Researcher: The target is a SUF system NifU family Fe-S cluster assembly protein from Chloroflexota: MSDRPGSNREAQYGVVFDDLYRDLILDHYRNPRNKGGLEDAGVVVEGFNPSCGDEISVALRLDTPNGGGSVPEDARVQQIRFGGQGCSISQSSASMLTEETAGRPIADVRALSRAVQRMLTDDGFDLDSADVGDLEALSGVARFPVRIKCALLAWKVLDEAIKVVAGPDPAGGEADEEIQTRVTSA

The starting design is a 69-residue minibinder: SDLERLMRIVRSLARMLHKFDRRSRRRFLRLARRYSQKKFPDNPRLRERIRKALERLRELIERLDREEQ

How does it sit?

Modeller: All structures and binding effects here are computed, with none measured. The binder's first two helices cover a hydrophobic patch formed by target Val16, Phe17, Leu20 and Leu24. Around it, binder arginines and lysines pair with acidic target residues.

Researcher: My colleague thinks R27W, in the binder's second helix, weakens binding. Is that true?

Modeller: Yes, the mutant is predicted to bind more poorly. Binder Arg27 lies against target Leu127 and forms salt bridges with Asp128 and Glu136. Tryptophan cannot supply that charge, and its placement is uncertain. The starting design remains the parent.

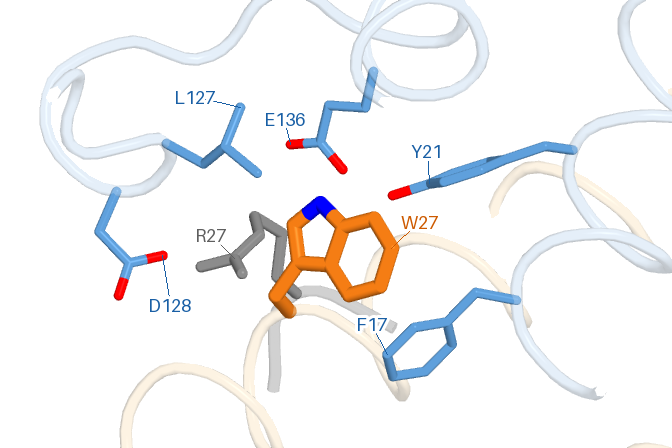
R27W beside target Leu127, Asp128 and Glu136, with the old side chain gray, the new one orange and target residues blue. In every panel, a dashed line is a polar contact in that particular model; the description keeps to bonds found in a majority of the models.

Researcher: Is L3E with E59D, in the first and third helices, likely to hurt?

Modeller: Yes, it likely does, so both are dropped. Neither original residue touches the target consistently, and the mutant has no reliable pose, so contacts don't explain the loss.

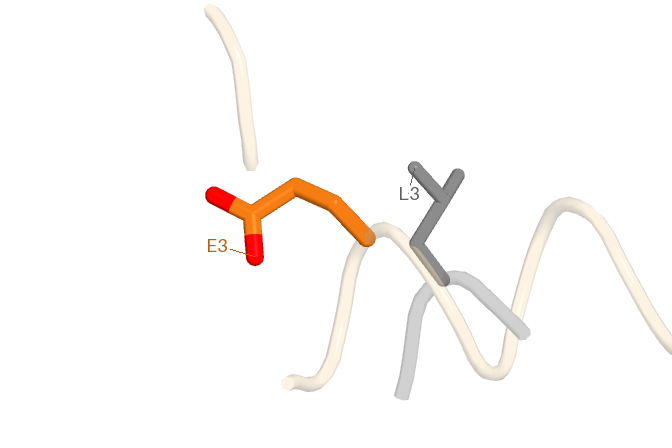
L3E, with no target residue near enough to draw.

Researcher: Is binding preserved with R27N?

Modeller: No, predicted binding is reduced. No dependable pose emerges, but short, neutral asparagine presumably cannot replace arginine's bridges to target Asp128 and Glu136.

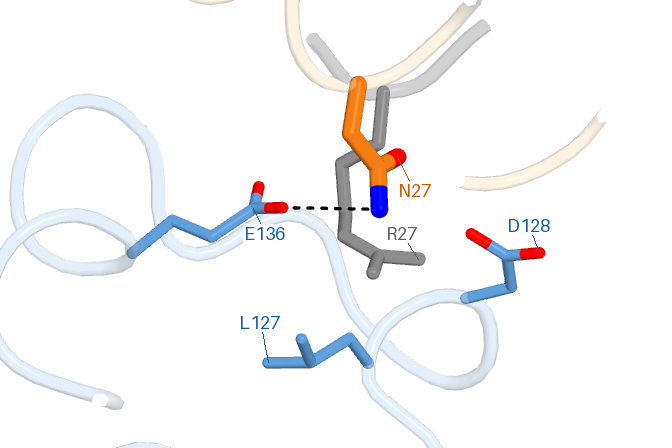
R27N with target Leu127, Asp128 and Glu136.

Researcher: Is R27Y a neutral substitution?

Modeller: No, it is modelled as detrimental, with the pose unresolved. Tyrosine offers a ring and a hydroxyl but no charge, which suggests this acidic site wants a cation. Binder Arg27 stays.

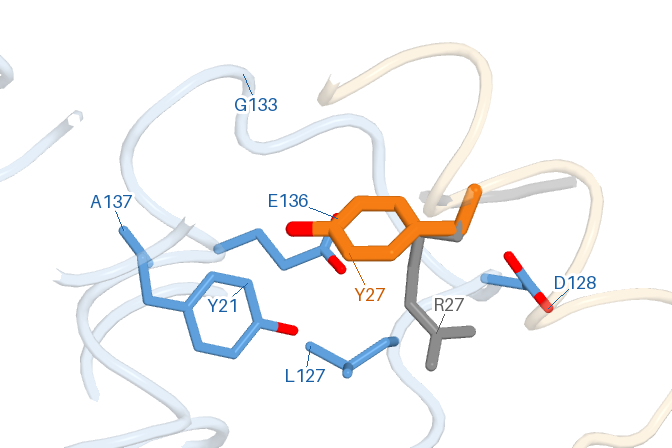
R27Y, laid onto the parent's pose, near target Tyr21, Leu127, Asp128 and Glu136.

Researcher: Does Y35W, further along the second helix, bind more poorly than the parent?

Modeller: Yes, according to the prediction, and it is set aside. Binder Tyr35 rests on target Leu20, Asp23, Leu24 and Asp27. Tryptophan may be too bulky for this partly polar spot, though its position is unclear.

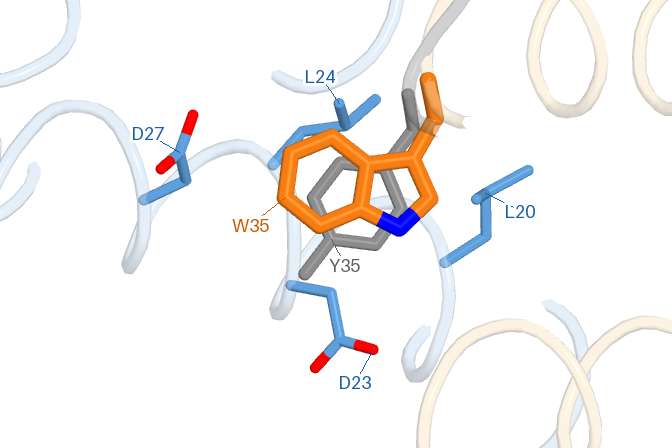
Y35W with target Leu20, Asp23, Leu24 and Asp27.

Researcher: Would Y35H hurt the interaction?

Modeller: No, it is expected to help greatly. Histidine gives up tyrosine's contact with target Leu20, keeps the other three, and adds a hydrogen bond to Asp23. Binder Lys39 also gains a salt bridge to Asp23. Binder Arg5 loses an unfavorable approach to target Arg22, although binder Lys38 acquires one to target Arg33. A smaller polar ring seems to suit this acidic edge. This mutant becomes the parent.

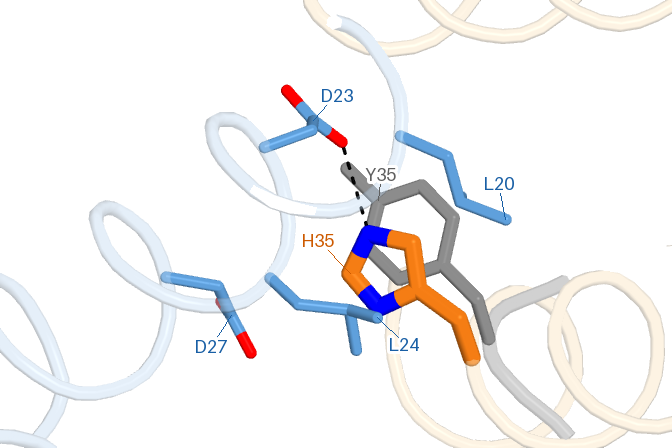
Y35H with target Leu20, Asp23, Leu24 and Asp27.

Researcher: Does binding survive R34Q, next door?

Modeller: No, computed binding falls sharply. Binder Arg34 bridges to target Glu100 and Asp134 and touches Gly133. The mutant cannot be placed with confidence, but losing a positive charge among those acids is a plausible cause. Arginine stays.

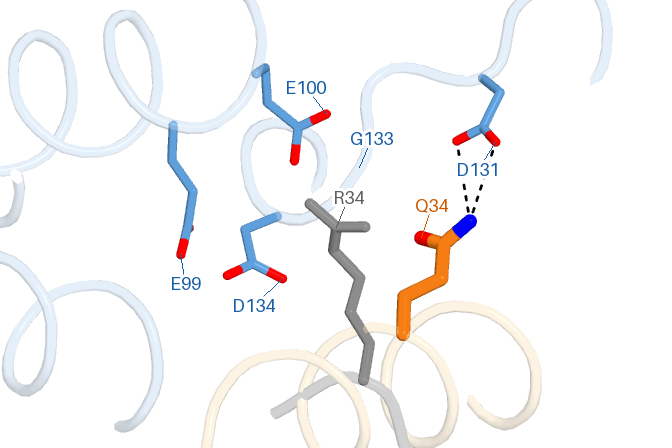
R34Q with target Glu99, Glu100, Gly133 and Asp134.

Researcher: Is L31Q, in the same helix, neutral?

Modeller: No, it is predicted to be very detrimental. Binder Leu31 nestles against target Leu20, Tyr21, Leu24 and Glu136. No trustworthy pose results, but burying a polar amide on that mostly hydrophobic surface would probably be costly. Leucine stays.

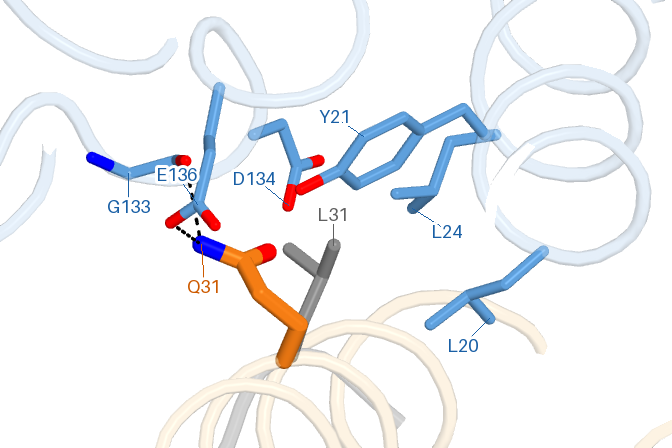
L31Q with target Leu20, Tyr21, Leu24 and Glu136.

Researcher: My colleague expects poorer binding from D2E, at the start of the first helix. Do you agree?

Modeller: No, predicted binding is comparable. Both side chains are acidic, and neither keeps a contact with the target. Some contacts elsewhere lapse, including binder Lys39's bridge to target Asp23, without apparent cost. The parent is unchanged.

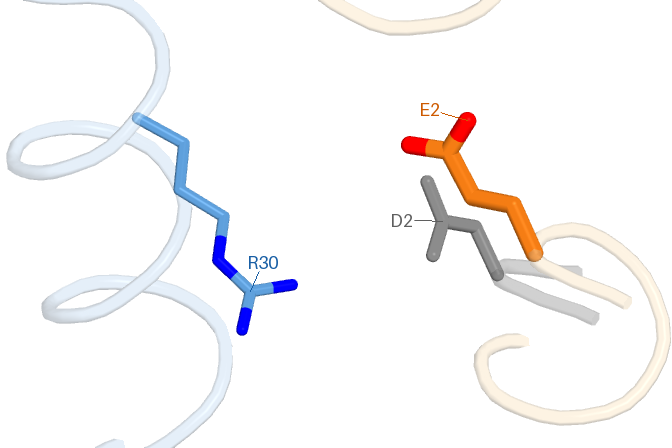
D2E with target Arg30.

Researcher: Is F20W, in the loop after the first helix, likely to hurt when paired with F28L in the second?

Modeller: Yes, the pair likely hurts badly and is dropped. Binder Phe20 touches target Tyr13, Val16 and Phe17, while binder Phe28 covers target Val16, Phe17 and Leu20. Tryptophan might crowd the patch or leucine underfill it, but the pose is uncertain and neither can be singled out.

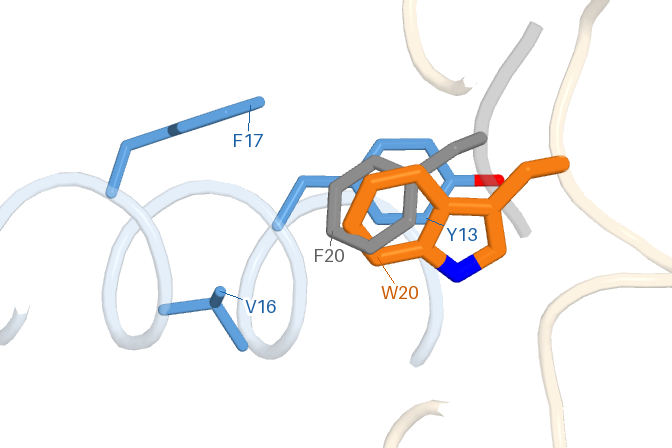
F20W with target Tyr13, Val16 and Phe17.

Researcher: Is binding preserved with R23N and R34K, both in the second helix?

Modeller: No, it is greatly reduced in the model, with no settled pose. Asparagine lacks the charge that pairs binder Arg23 with target Asp126 and Asp128. Lysine keeps Arg34's charge but may span Glu100 and Asp134 less well. Either could be responsible, and both arginines stay.

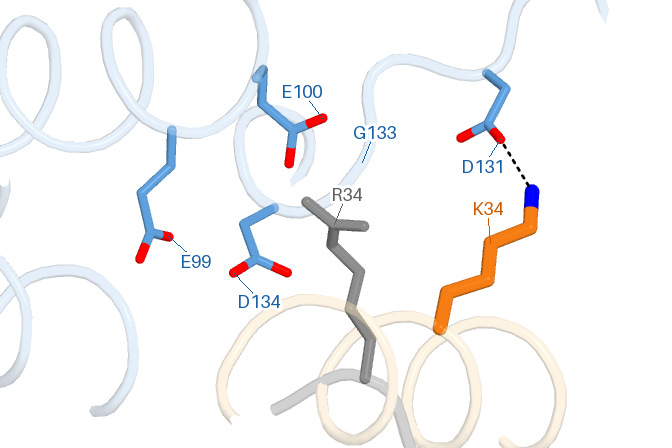
R34K with target Glu99, Glu100, Gly133 and Asp134.

Researcher: Is F20L together with H35Y neutral?

Modeller: No, the computed effect is strongly detrimental, and the parent stands. The pair shrinks the binder's loop residue on target Tyr13, Val16 and Phe17 and removes the histidine that bonds to Asp23. The mutant's pose is unreliable. Given the earlier gain from histidine, I suspect the reversal, though this pair doesn't isolate it.

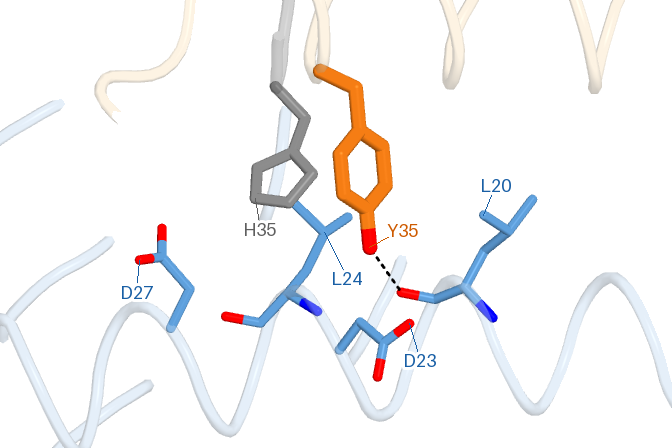
H35Y with target Leu20, Asp23, Leu24 and Asp27.

Researcher: Does L13V, in the first helix, combined with R27M bind more poorly?

Modeller: Yes, far more poorly by prediction, so neither is kept. Binder Leu13 contacts only target Val16. Methionine is long like Arg27 but cannot form salt bridges with target Asp128 and Glu136. That fits the other losses at this position, though no clear pose emerges and valine may contribute.

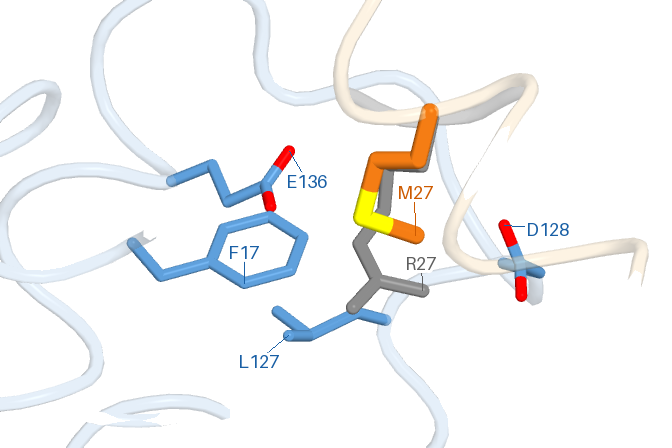
R27M, laid onto the parent's pose, with target Phe17, Leu127, Asp128 and Glu136.

Researcher: Is F20L alone likely to hurt?

Modeller: No, it should actually help. The binder's new Leu20 loses phenylalanine's contact with target Val16, still touches Tyr13 and Phe17, and gains a backbone hydrogen bond to Tyr13. A smaller side chain may let the loop settle better. This also points to H35Y as the liability in the earlier pair. F20L joins the parent.

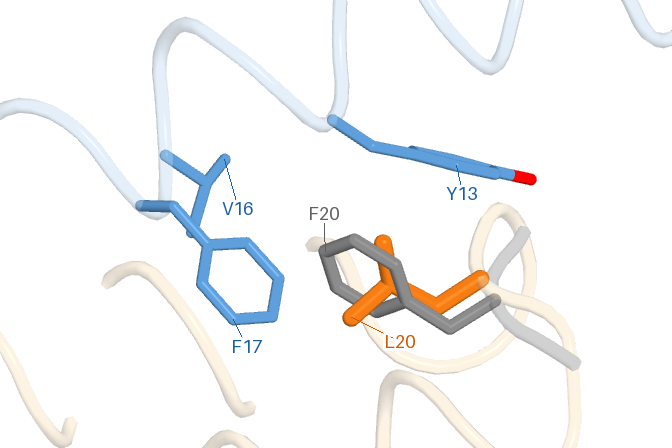
F20L with target Tyr13, Val16 and Phe17.

Researcher: Is binding preserved with L13A and S24A, in the first and second helices?

Modeller: It is preserved and much improved in the prediction. Binder residue 13 only grazes target Val16, before and after. Binder Ser24 touches target Phe17, whereas Ala24 meets Tyr13. Binder Met16 gains contact with target Val15, and binder Asp21 gains a hydrogen bond to Tyr13. Small, helix-favoring alanines may allow a snugger fit, but the credit cannot be divided. Both enter the parent.

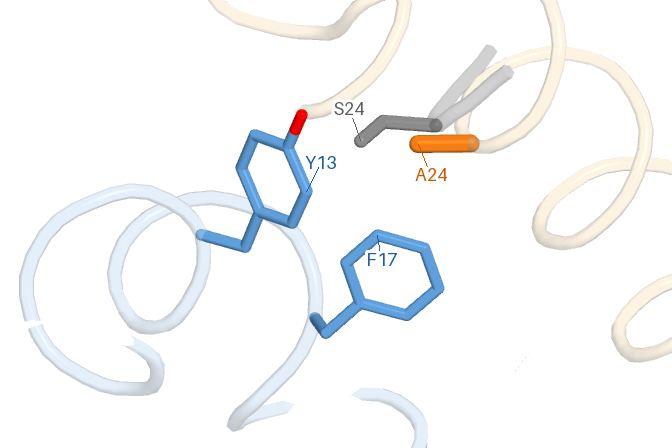
S24A with target Tyr13 and Phe17.

Researcher: Is H35Y neutral on this parent?

Modeller: No, it is predicted to be detrimental. Tyrosine adds packing against target Leu20 and Asp23 but loses histidine's hydrogen bond to Asp23. Binder Lys39 switches from target Asp23 to Asp27, and binder Ile9 loses contact with Asp23. The polar contacts around Asp23 appear to matter more than extra packing, so histidine stays.

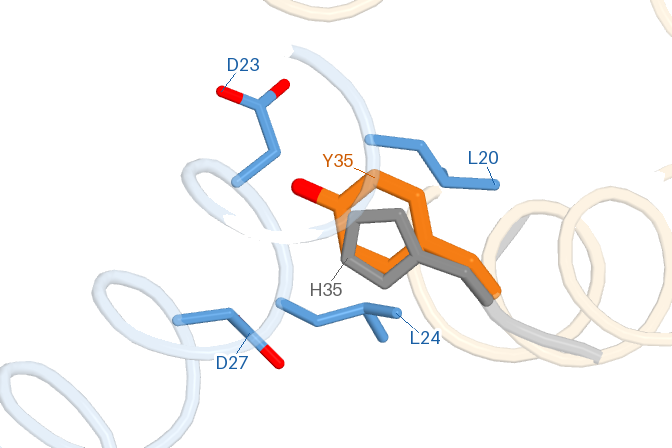
H35Y with target Leu20, Asp23, Leu24 and Asp27.

Researcher: Which design is best overall?

Modeller: The one carrying L13A, F20L, S24A and Y35H: SDLERLMRIVRSAARMLHKLDRRARRRFLRLARRHSQKKFPDNPRLRERIRKALERLRELIERLDREEQ

It is predicted to bind far better than the start, and its interface is modelled with confidence.

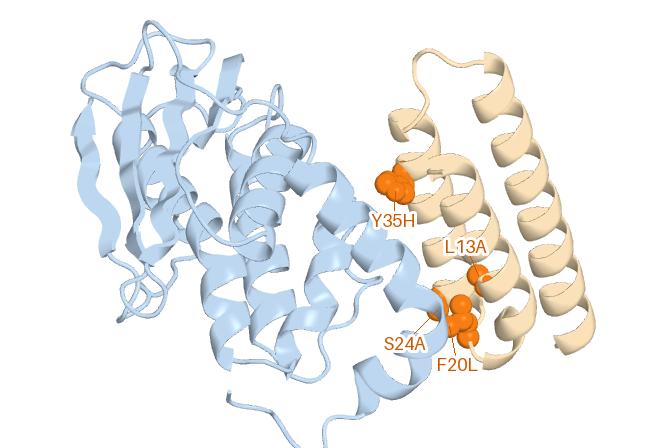
The final complex, with the target pale blue, the binder pale orange and side chains that differ from the start as orange spheres.

Researcher: What does this target want from a binder?

Modeller: The predictions favor a hydrophobic center with a positive rim. Binder Ile9, Met16, Phe28 and Leu31 cover the patch running from target Val15 to Leu24. Binder Arg23, Arg27 and Arg34 meet the acids: Asp126 and Asp128, Asp128 and Glu136, and Glu99, Glu100 and Asp134, respectively. Single substitutions support keeping Arg27, Leu31 and Arg34, while the case for the others rests on contacts or paired changes.

The predictions also favor histidine at binder position 35, bonding to target Asp23, leucine at 20 beside target Tyr13, and alanines at 13 and 24 as a pair. They argue against uncharged residues at 27 or 34, a polar amide at 31, and larger rings at 35.